The starting design is a 73-residue minibinder that lays a loop, a strand and a helix against low molecular weight phosphotyrosine protein phosphatase from Mytilus galloprovincialis.

Target sequence: MSKKHSVLFICLGNICRSPIAEAVFLRLLKEKKQEQNWDVDSAAMGDWHLGLGPNERTVVTLKKFGITDYKHIVRQIKQEDFERFDYIFGMDHQNMR

Starting binder: QHNFILAQEEGKARKYLLVVERDEDDGRYYIRIYDASGPEYIRLFQKEVQVDEDNLEDYVRAYRKGLEWFLSQ

Co-folded model of the target and the binder:
């Protein structure tokens, strides 16, 4: 069965806010038994942290909410993301401007 | 330092802003969702939240409120 929806979360570095948003969204999907219907990803606007995972502070925080299985490798946003995803979320006004 | 201009990027994706911010008029913090697909942001959702800007736990809780609303649409 193909996935019906797709969402991408972006922030400047993709090591803190967009990983948190992605992880929270994935948790909500699991609670609602919707994970098979969504493609979820996050990406950076910048290139400083490519290839890294979320920073330690982010990982520790997610653990406090029982989110321990979140995995993500930082990648940069690309033009094709605007064609592939149904929804793209910026995390602050500067992501938009 | 120049920001990526998400709202002006062309494609089929609908563009949103999910933001924790302080309201200048009342001084309170809100989790807000805006439709940012056009040149003018349209606020779709807001809810007051208790946030210390240095506390990521507050952001987890705030983002959950906004994303719950988004999923319920």
């Amino acid at each position: 069965m193909s996935k019906k929806h797709s969402v991408l979360f972006i922030c400047l570095g993709n090591i803190c806010r967009s990983p948190i948003a992605e992880a929270v969204f994935l948790r909500l999907l699991k609670e609602k038994k919707q994970e098979q219907n969504w493609d979820v990803d996050s990406a950076a606007m910048g290139d400083w942290h490519l290839g890294l995972g979320p920073n330690e502070r982010t990982v520790v925080t997610l653990k406090k909410f029982g989110i321990t299985d979140y995995k993500h490798i930082v990648r940069q946003i690309k033009q094709e993301d605007f064609e592939r995803f149904d929804y793209i979320f910026g995390m602050d006004h500067q992501n938009m401007r | 330092q120049h920001n990526f201009i998400l709202a002006q990027e062309e494609g089929k994706a609908r563009k949103y802003l999910l933001v924790v911010e302080r309201d200048e008029d009342d001084g309170r913090y809100y989790i807000r969702i805006y439709d940012a697909s056009g040149p003018e942001y349209i606020r779709l959702f807001q809810k007051e939240v208790q946030v210390d800007e240095d506390n990521l736990e507050d952001y987890v809780r705030a983002y959950r409120k906004g994303l719950e609303w988004f999923l319920s649409q």

All structures and binding effects described here are predicted, not measured.

In the binder's opening loop, F4 and L6 rest on hydrophobic residues around target F82. Its first strand pairs backbone to backbone with target D86, I88 and G90. Its helix sets L56, Y63, L67, F70 and L71 along a largely nonpolar surface that includes target I20, F25 and W38.

Each mutant is compared with the parent, the best design so far, and its swaps carry forward only if it ranks higher. Residues belong to the binder unless marked as the target's.

## Mutant 1: along the helix

What comes of swapping R to K at position 61, R to Y at 64, E to N at 68 and F to M at 70? Predicted binding is reduced. Position 64 trades its salt bridge with target E31 for a hydrogen bond, and M70 keeps only F89 of the target's aromatic cluster. A new hydrogen bond from N68 to target K32 apparently cannot compensate.

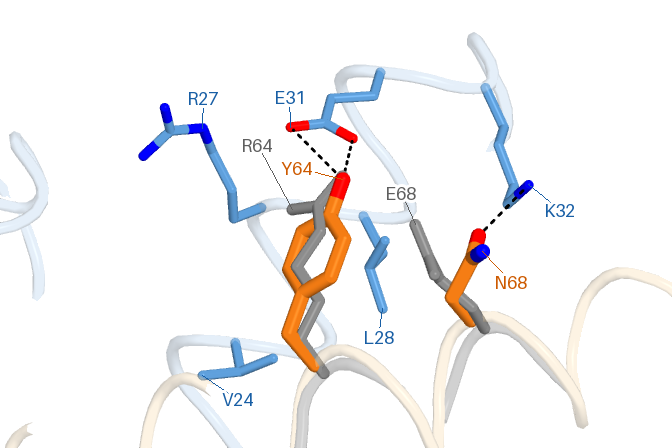
R to Y at 64 and E to N at 68 near target E31 and K32, with old side chains gray, new ones orange and target residues blue. The close-ups each come from a single predicted structure, whose polar contacts are dashed; some don't hold up in repeat predictions, and the text doesn't count them.

## Mutant 2: loop and strand

How about I to P at position 5 and R to K at 14? This mutant ranks higher and becomes the parent. K14 keeps the strand pairing and adds packing against target Y87. P5 still touches target R97 and may stiffen the loop, where A7 gains a backbone hydrogen bond with target M96.

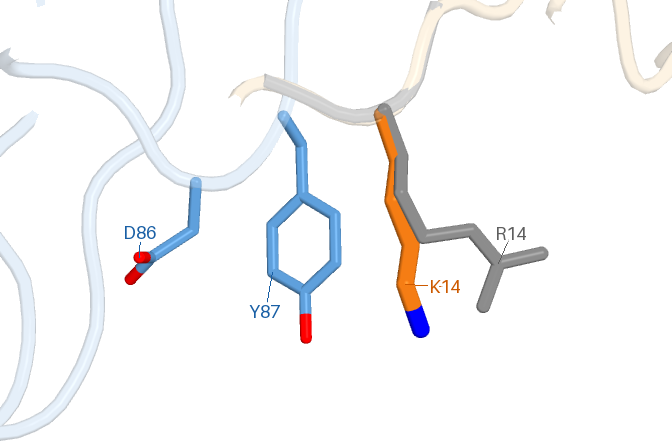
R to K at 14, beside target D86 and Y87.

## Mutant 3: positions 10 and 71

What follows from E to F at position 10 and L to T at 71? Computed binding goes down sharply. L71 nestles among target F25, L28, L29, K32 and W38, whereas the shorter, polar threonine reaches only F25. Position 10 makes little contact either way, so lost packing, at 71 and also at L6, is the likelier cause.

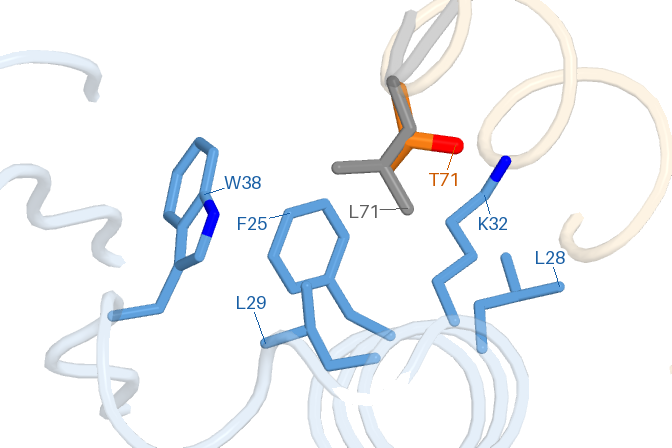
L to T at 71, with target F25, L29 and W38.

## Mutant 4: the opening loop

What of H to P at position 2, E to G at 9, E to K at 10 and K to R at 12? Predicted binding is improved, making this the parent. R12 retains the salt bridge to target D86 and adds hydrogen bonds to the backbone of target E83 and R84, a role suited to arginine's branched tip. G9 loses the hydrogen bond to target Q79, but K10 makes a backbone bond there.

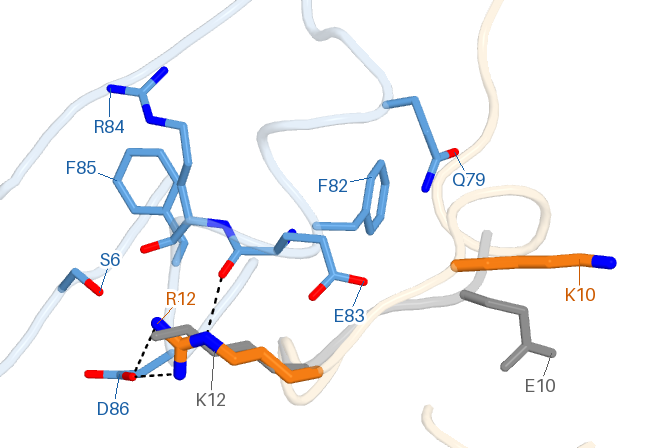
K to R at 12 and E to K at 10, near target Q79, E83 and D86.

## Mutant 5: scattered sites

How do G to F at position 9, Y to M at 41, L to P at 56 and E to R at 68 fare? Predicted binding is essentially unchanged. F9 takes over packing on target K78, Q79 and F82 from F4, so one ring may simply replace another. P56 loses target C16 and I20 without an evident net cost.

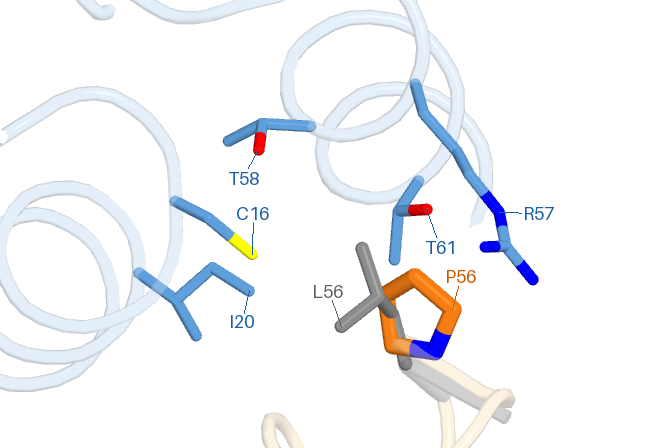
L to P at 56, with target C16, I20 and R57.

## Mutant 6: nonpolar side chains

What happens with P to V at position 5, A to I at 13, L to M at 56 and R to M at 64? The mutant ranks far lower. V5 leaves target R97, the bulkier I13 loses its backbone bond with target F82, and uncharged M64 cannot form the salt bridge to target E31. M56 exchanges target I20 for T58.

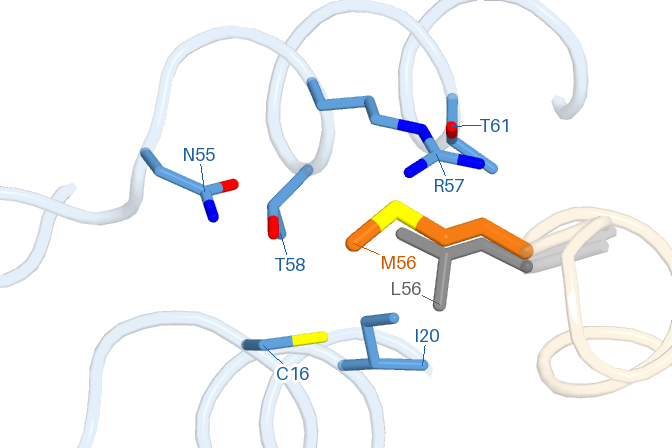
L to M at 56, with target I20, T58 and T61.

## Mutant 7: loops and position 64

What about P to G at position 2, G to W at 11, Y to F at 41 and R to N at 64? Together they are expected to reduce affinity greatly. Short, neutral N64 keeps target V24 but loses L28 and the E31 salt bridge. F4 also slips off target I77, K78 and Q79, perhaps because the loop rearranges.

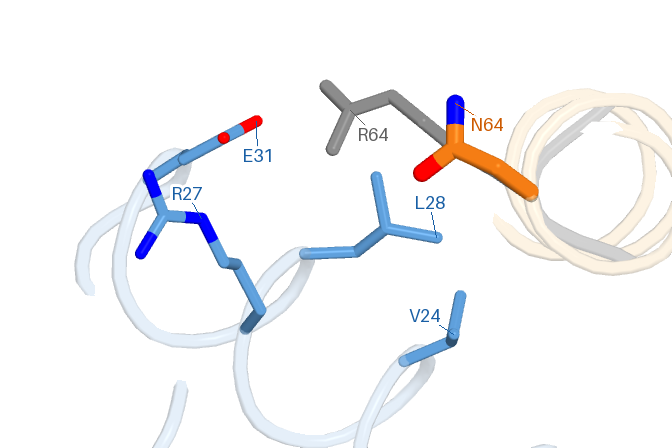
R to N at 64, with target V24, L28 and E31.

## Mutant 8: a charge and a hydroxyl

Do K to E at position 10 and Y to F at 16 matter? Computed binding stays about level. Position 10 bonds to target Q79 through backbone with either charge. F16 preserves the strand pairing and packing against target Y87 and F89, suggesting the hydroxyl is dispensable.

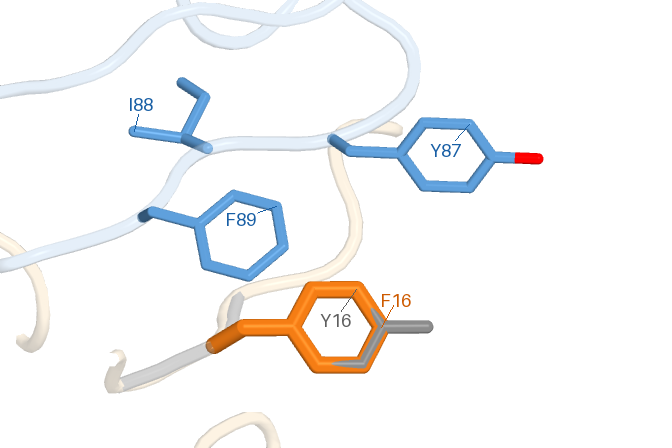
Y to F at 16, beside target Y87 and F89.

## Mutant 9: fewer polar groups

What results from N to P at position 3, Y to F at 16, E to V at 40 and Y to L at 41? The set is predicted to boost binding and gives the new parent. Where N3 only grazes the target, P3 settles against its M45 and W48, and F4 gains a backbone bond to that methionine. This anchoring plausibly drives the gain, since F16 keeps the same contacts and V40 and L41 make little or none.

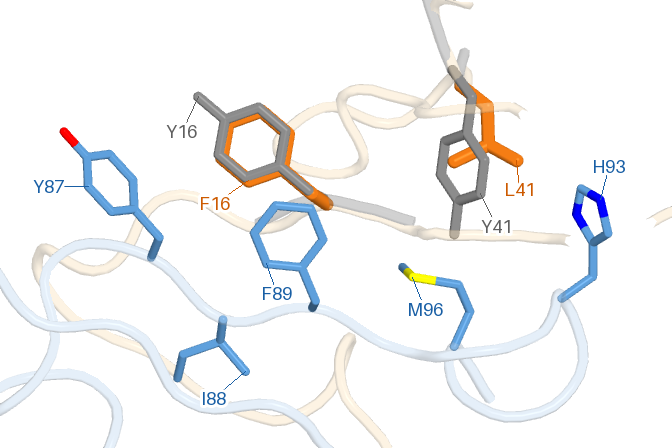
Y to F at 16 and Y to L at 41, with target F89, H93 and M96.

## Mutant 10: the hydrophobic face

What is the effect of L to F at position 18, V to L at 60, L to P at 67 and F to W at 70? Predicted binding is greatly reduced. The larger side chains all gain contacts, but P67 loses target F9 and A21. Proline lacks the backbone hydrogen a helix needs, so distortion is plausible, as is crowding.

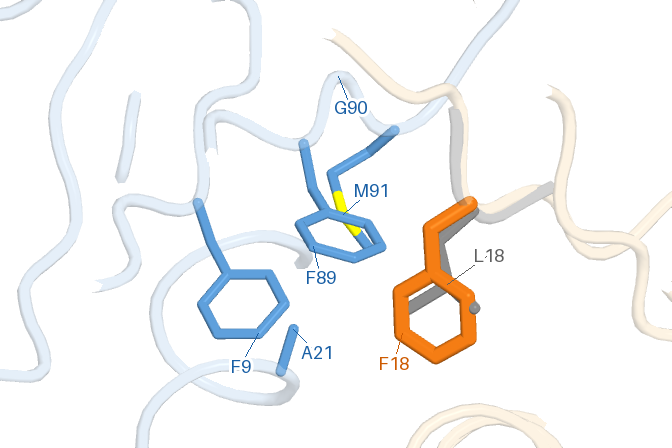
L to F at 18, among target F9, A21 and F89.

## Mutant 11: aromatic rings

How about F to H at position 4, P to W at 5, R to F at 64 and F to Y at 70? Computed binding goes down. The more polar H4 leaves the patch around target F82, while W5 moves onto target I10, M45 and I77, suggesting a shifted loop. F64 gives up the salt bridge to target E31.

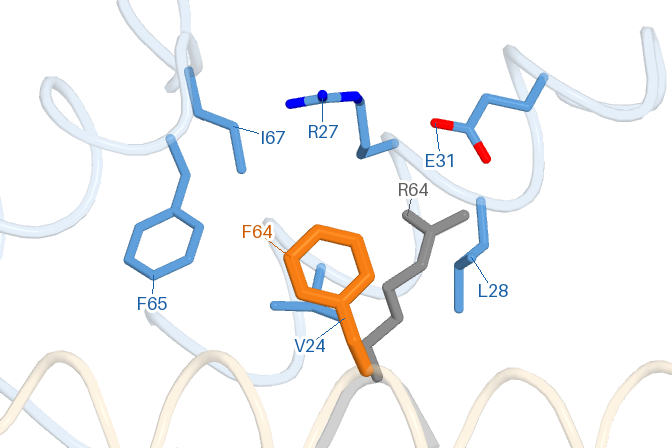
R to F at 64, with target V24, R27 and E31.

## Mutant 12: around the strand

What comes of F to L at position 4, R to F at 12, K to E at 14 and L to I at 41? This mutant ranks lower. L4 has no stable contact, and F12 loses arginine's hydrogen bonds and its salt bridge to target D86. E14 keeps the strand pairing, though it brings negative charge near that aspartate.

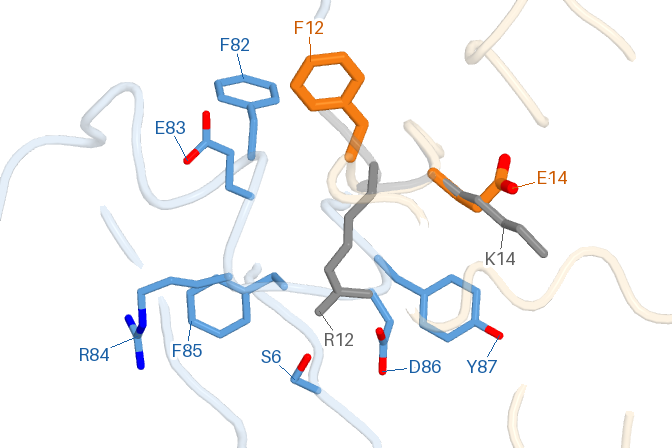
R to F at 12 and K to E at 14, near target E83, D86 and Y87.

## Mutant 13: positions 10 and 63

What do K to F at position 10 and Y to Q at 63 do? They are predicted to diminish binding. Q63 hydrogen-bonds to the backbone of target A21 but loses the ring's packing on target R17 and I20. F10 replaces a backbone bond to target Q79 with packing. The binder's tip, Q1 through P3, also loses its hold on target D47, Q76 and W48.

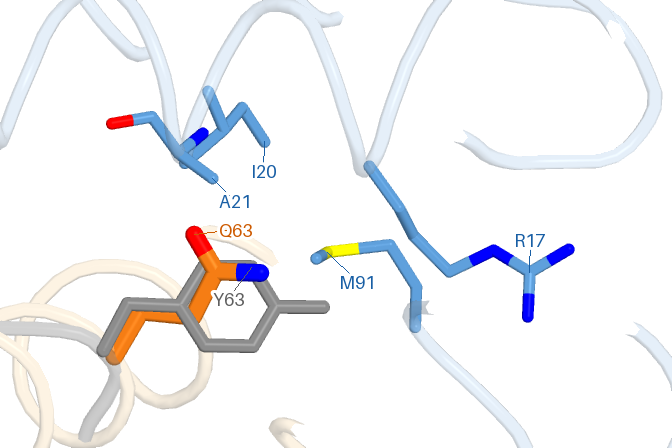
Y to Q at 63, with target R17, I20 and A21.

## Mutant 14: larger side chains

What about Q to R at position 8, A to T at 13, L to Y at 18 and L to F at 41? Computed binding falls steeply. T13 finds new hydrogen bonds but loses alanine's backbone pairing and packing with target F82, and the tip loosens. Y18 keeps leucine's contacts, making position 13 the more visible suspect.

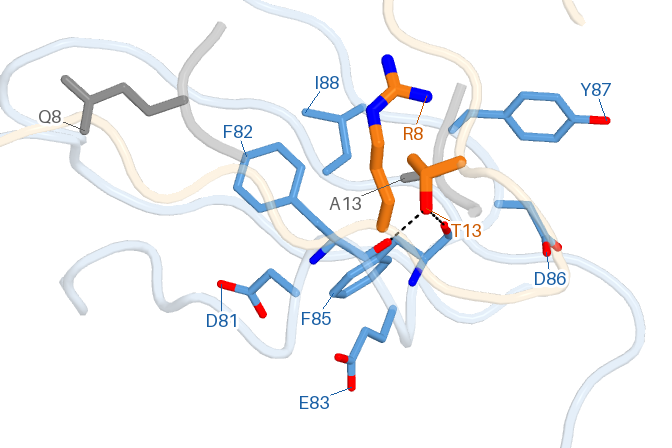
A to T at 13 and Q to R at 8, near target F82, F85 and I88.

## Mutant 15: loop, strand and helix

How do A to L at position 13, V to R at 19, E to S at 68 and L to I at 71 fare? The result ranks far lower. L13 loses the backbone bond with target F82, and R19 only brushes target D92. I71, branching closer to the backbone than leucine, misses target L29 and W38, so shape may matter alongside hydrophobicity.

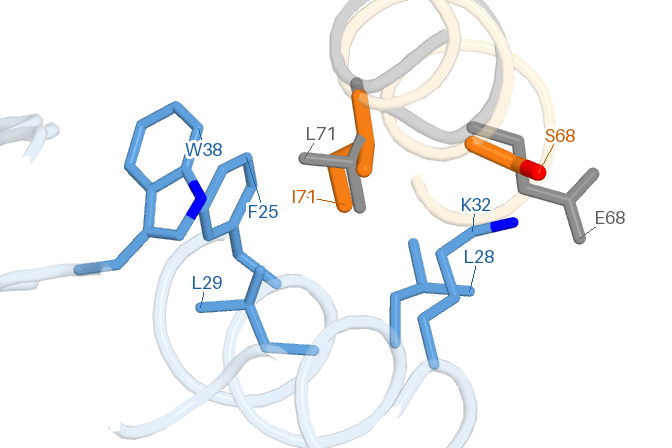
L to I at 71 and E to S at 68, with target L28, L29 and W38.

## Mutant 16: aliphatic swaps

What follows from A to L at position 7, G to V at 9, L to V at 18 and R to L at 61? Predicted binding is reduced. V18 and L61 keep their partners, but L7 loses the backbone bond with target M96 and the tip sheds contacts, which points tentatively to the loop.

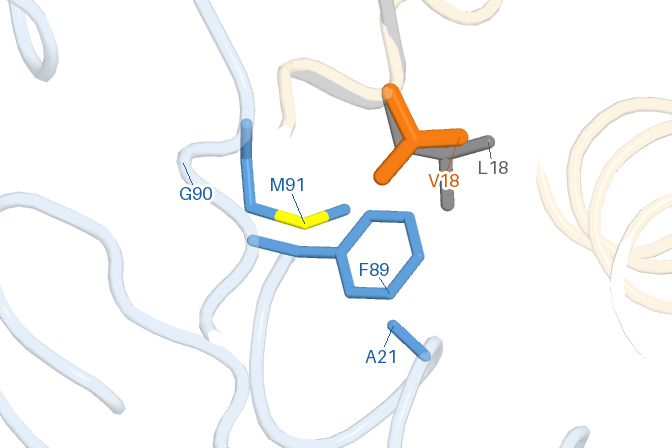
L to V at 18, beside target F89 and M91.

## Mutant 17: charges and a valine

What of K to R at position 10, E to D at 21, V to L at 60 and E to G at 68? The mutant ranks about even with the parent. R10 and D21 preserve hydrogen bonds to target Q79 and H93. L60 adds target I20 and V24, possibly offsetting G68's weaker contact with target L28.

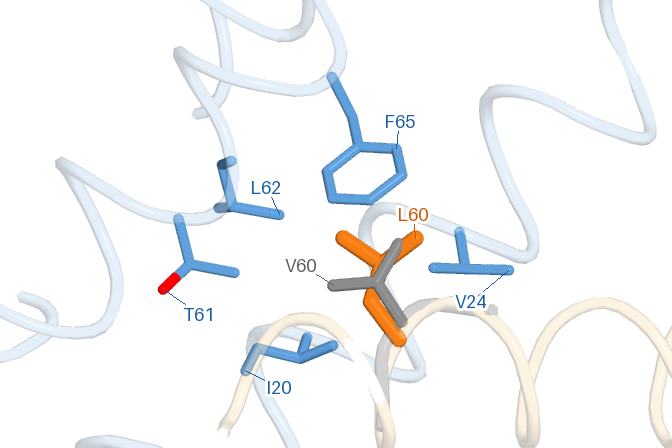
V to L at 60, with target I20, V24 and F65.

## Mutant 18: two lysines

What happens with L to K at position 6 and A to K at 7? The pair is expected to reduce affinity. L6's packing on target I10, F82, I88 and M96 disappears, as do the backbone bonds to target N95 and M96. Neither lysine finds a lasting partner, probably because charge suits this nonpolar patch poorly.

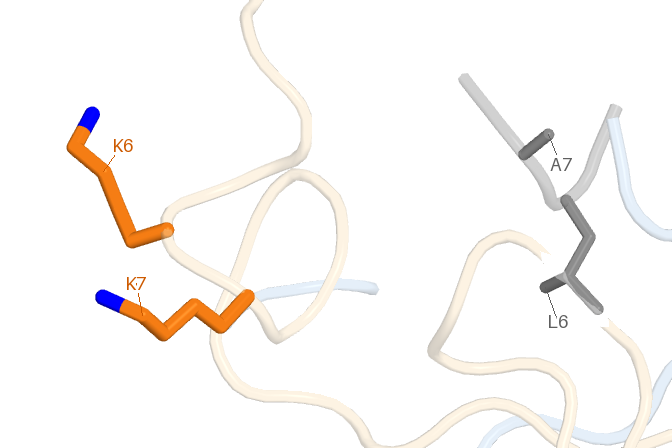
L to K at 6 and A to K at 7, with the old binder laid onto the new pose and no target residue near enough to draw.

## Mutant 19: both ends of the chain

How about P to R at position 2, L to M at 6, K to Q at 10 and L to F at 71? Computed binding goes down. M6 and F71 retain the leucines' packing partners, but the loop loses backbone bonds to target D47, Q76, N95 and M96, which may explain the drop.

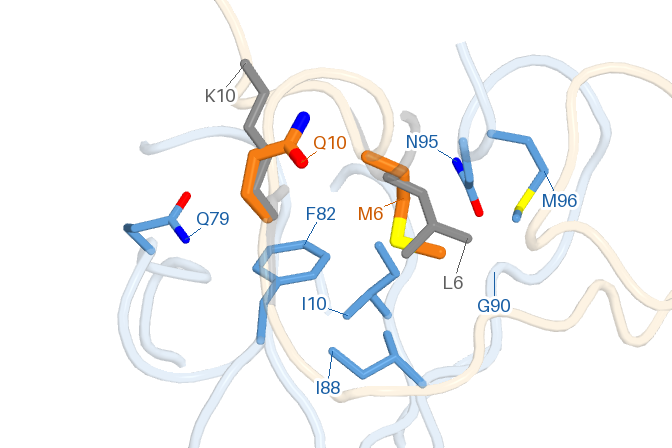
L to M at 6 and K to Q at 10, with target Q79, F82 and M96.

## What this target wants

The best design is mutant 9, which inherits the swaps of mutants 2 and 4 and ranks far higher than the start, with a confidently predicted interface.

Final binder: QPPFPLAQGKGRAKKFLLVVERDEDDGRYYIRIYDASGPVLIRLFQKEVQVDEDNLEDYVRAYRKGLEWFLSQ

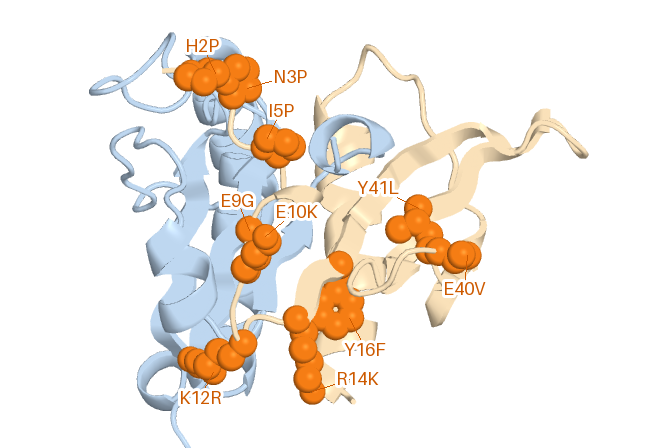
The final complex, with the target pale blue, the binder pale orange and side chains that differ from the start as orange spheres.

Because every mutant combines swaps, preferences at single positions are inferences. In the loop, the predictions favor prolines at 2, 3 and 5, hydrophobic F4 and L6 around target F82, and arginine at 12 beside target D86. They favor small alanines at 7 and 13, where every larger replacement loses a backbone pairing. The strand pairs through its backbone, with an aromatic ring at 16 and leucine at 18 covering target F89.

On the helix, the predictions favor aromatic Y63 and F70, leucines at 67 and 71, and arginine at 64 for the salt bridge to target E31. Positions 10, 41, 60 and 68 appear more tolerant. The changes to avoid are lysines at 6 and 7, bulk at 13, an uncharged residue at 64, proline at 67, and threonine or isoleucine at 71. Extra packing alone seldom improves predicted binding when the loop gives up its backbone hydrogen bonds.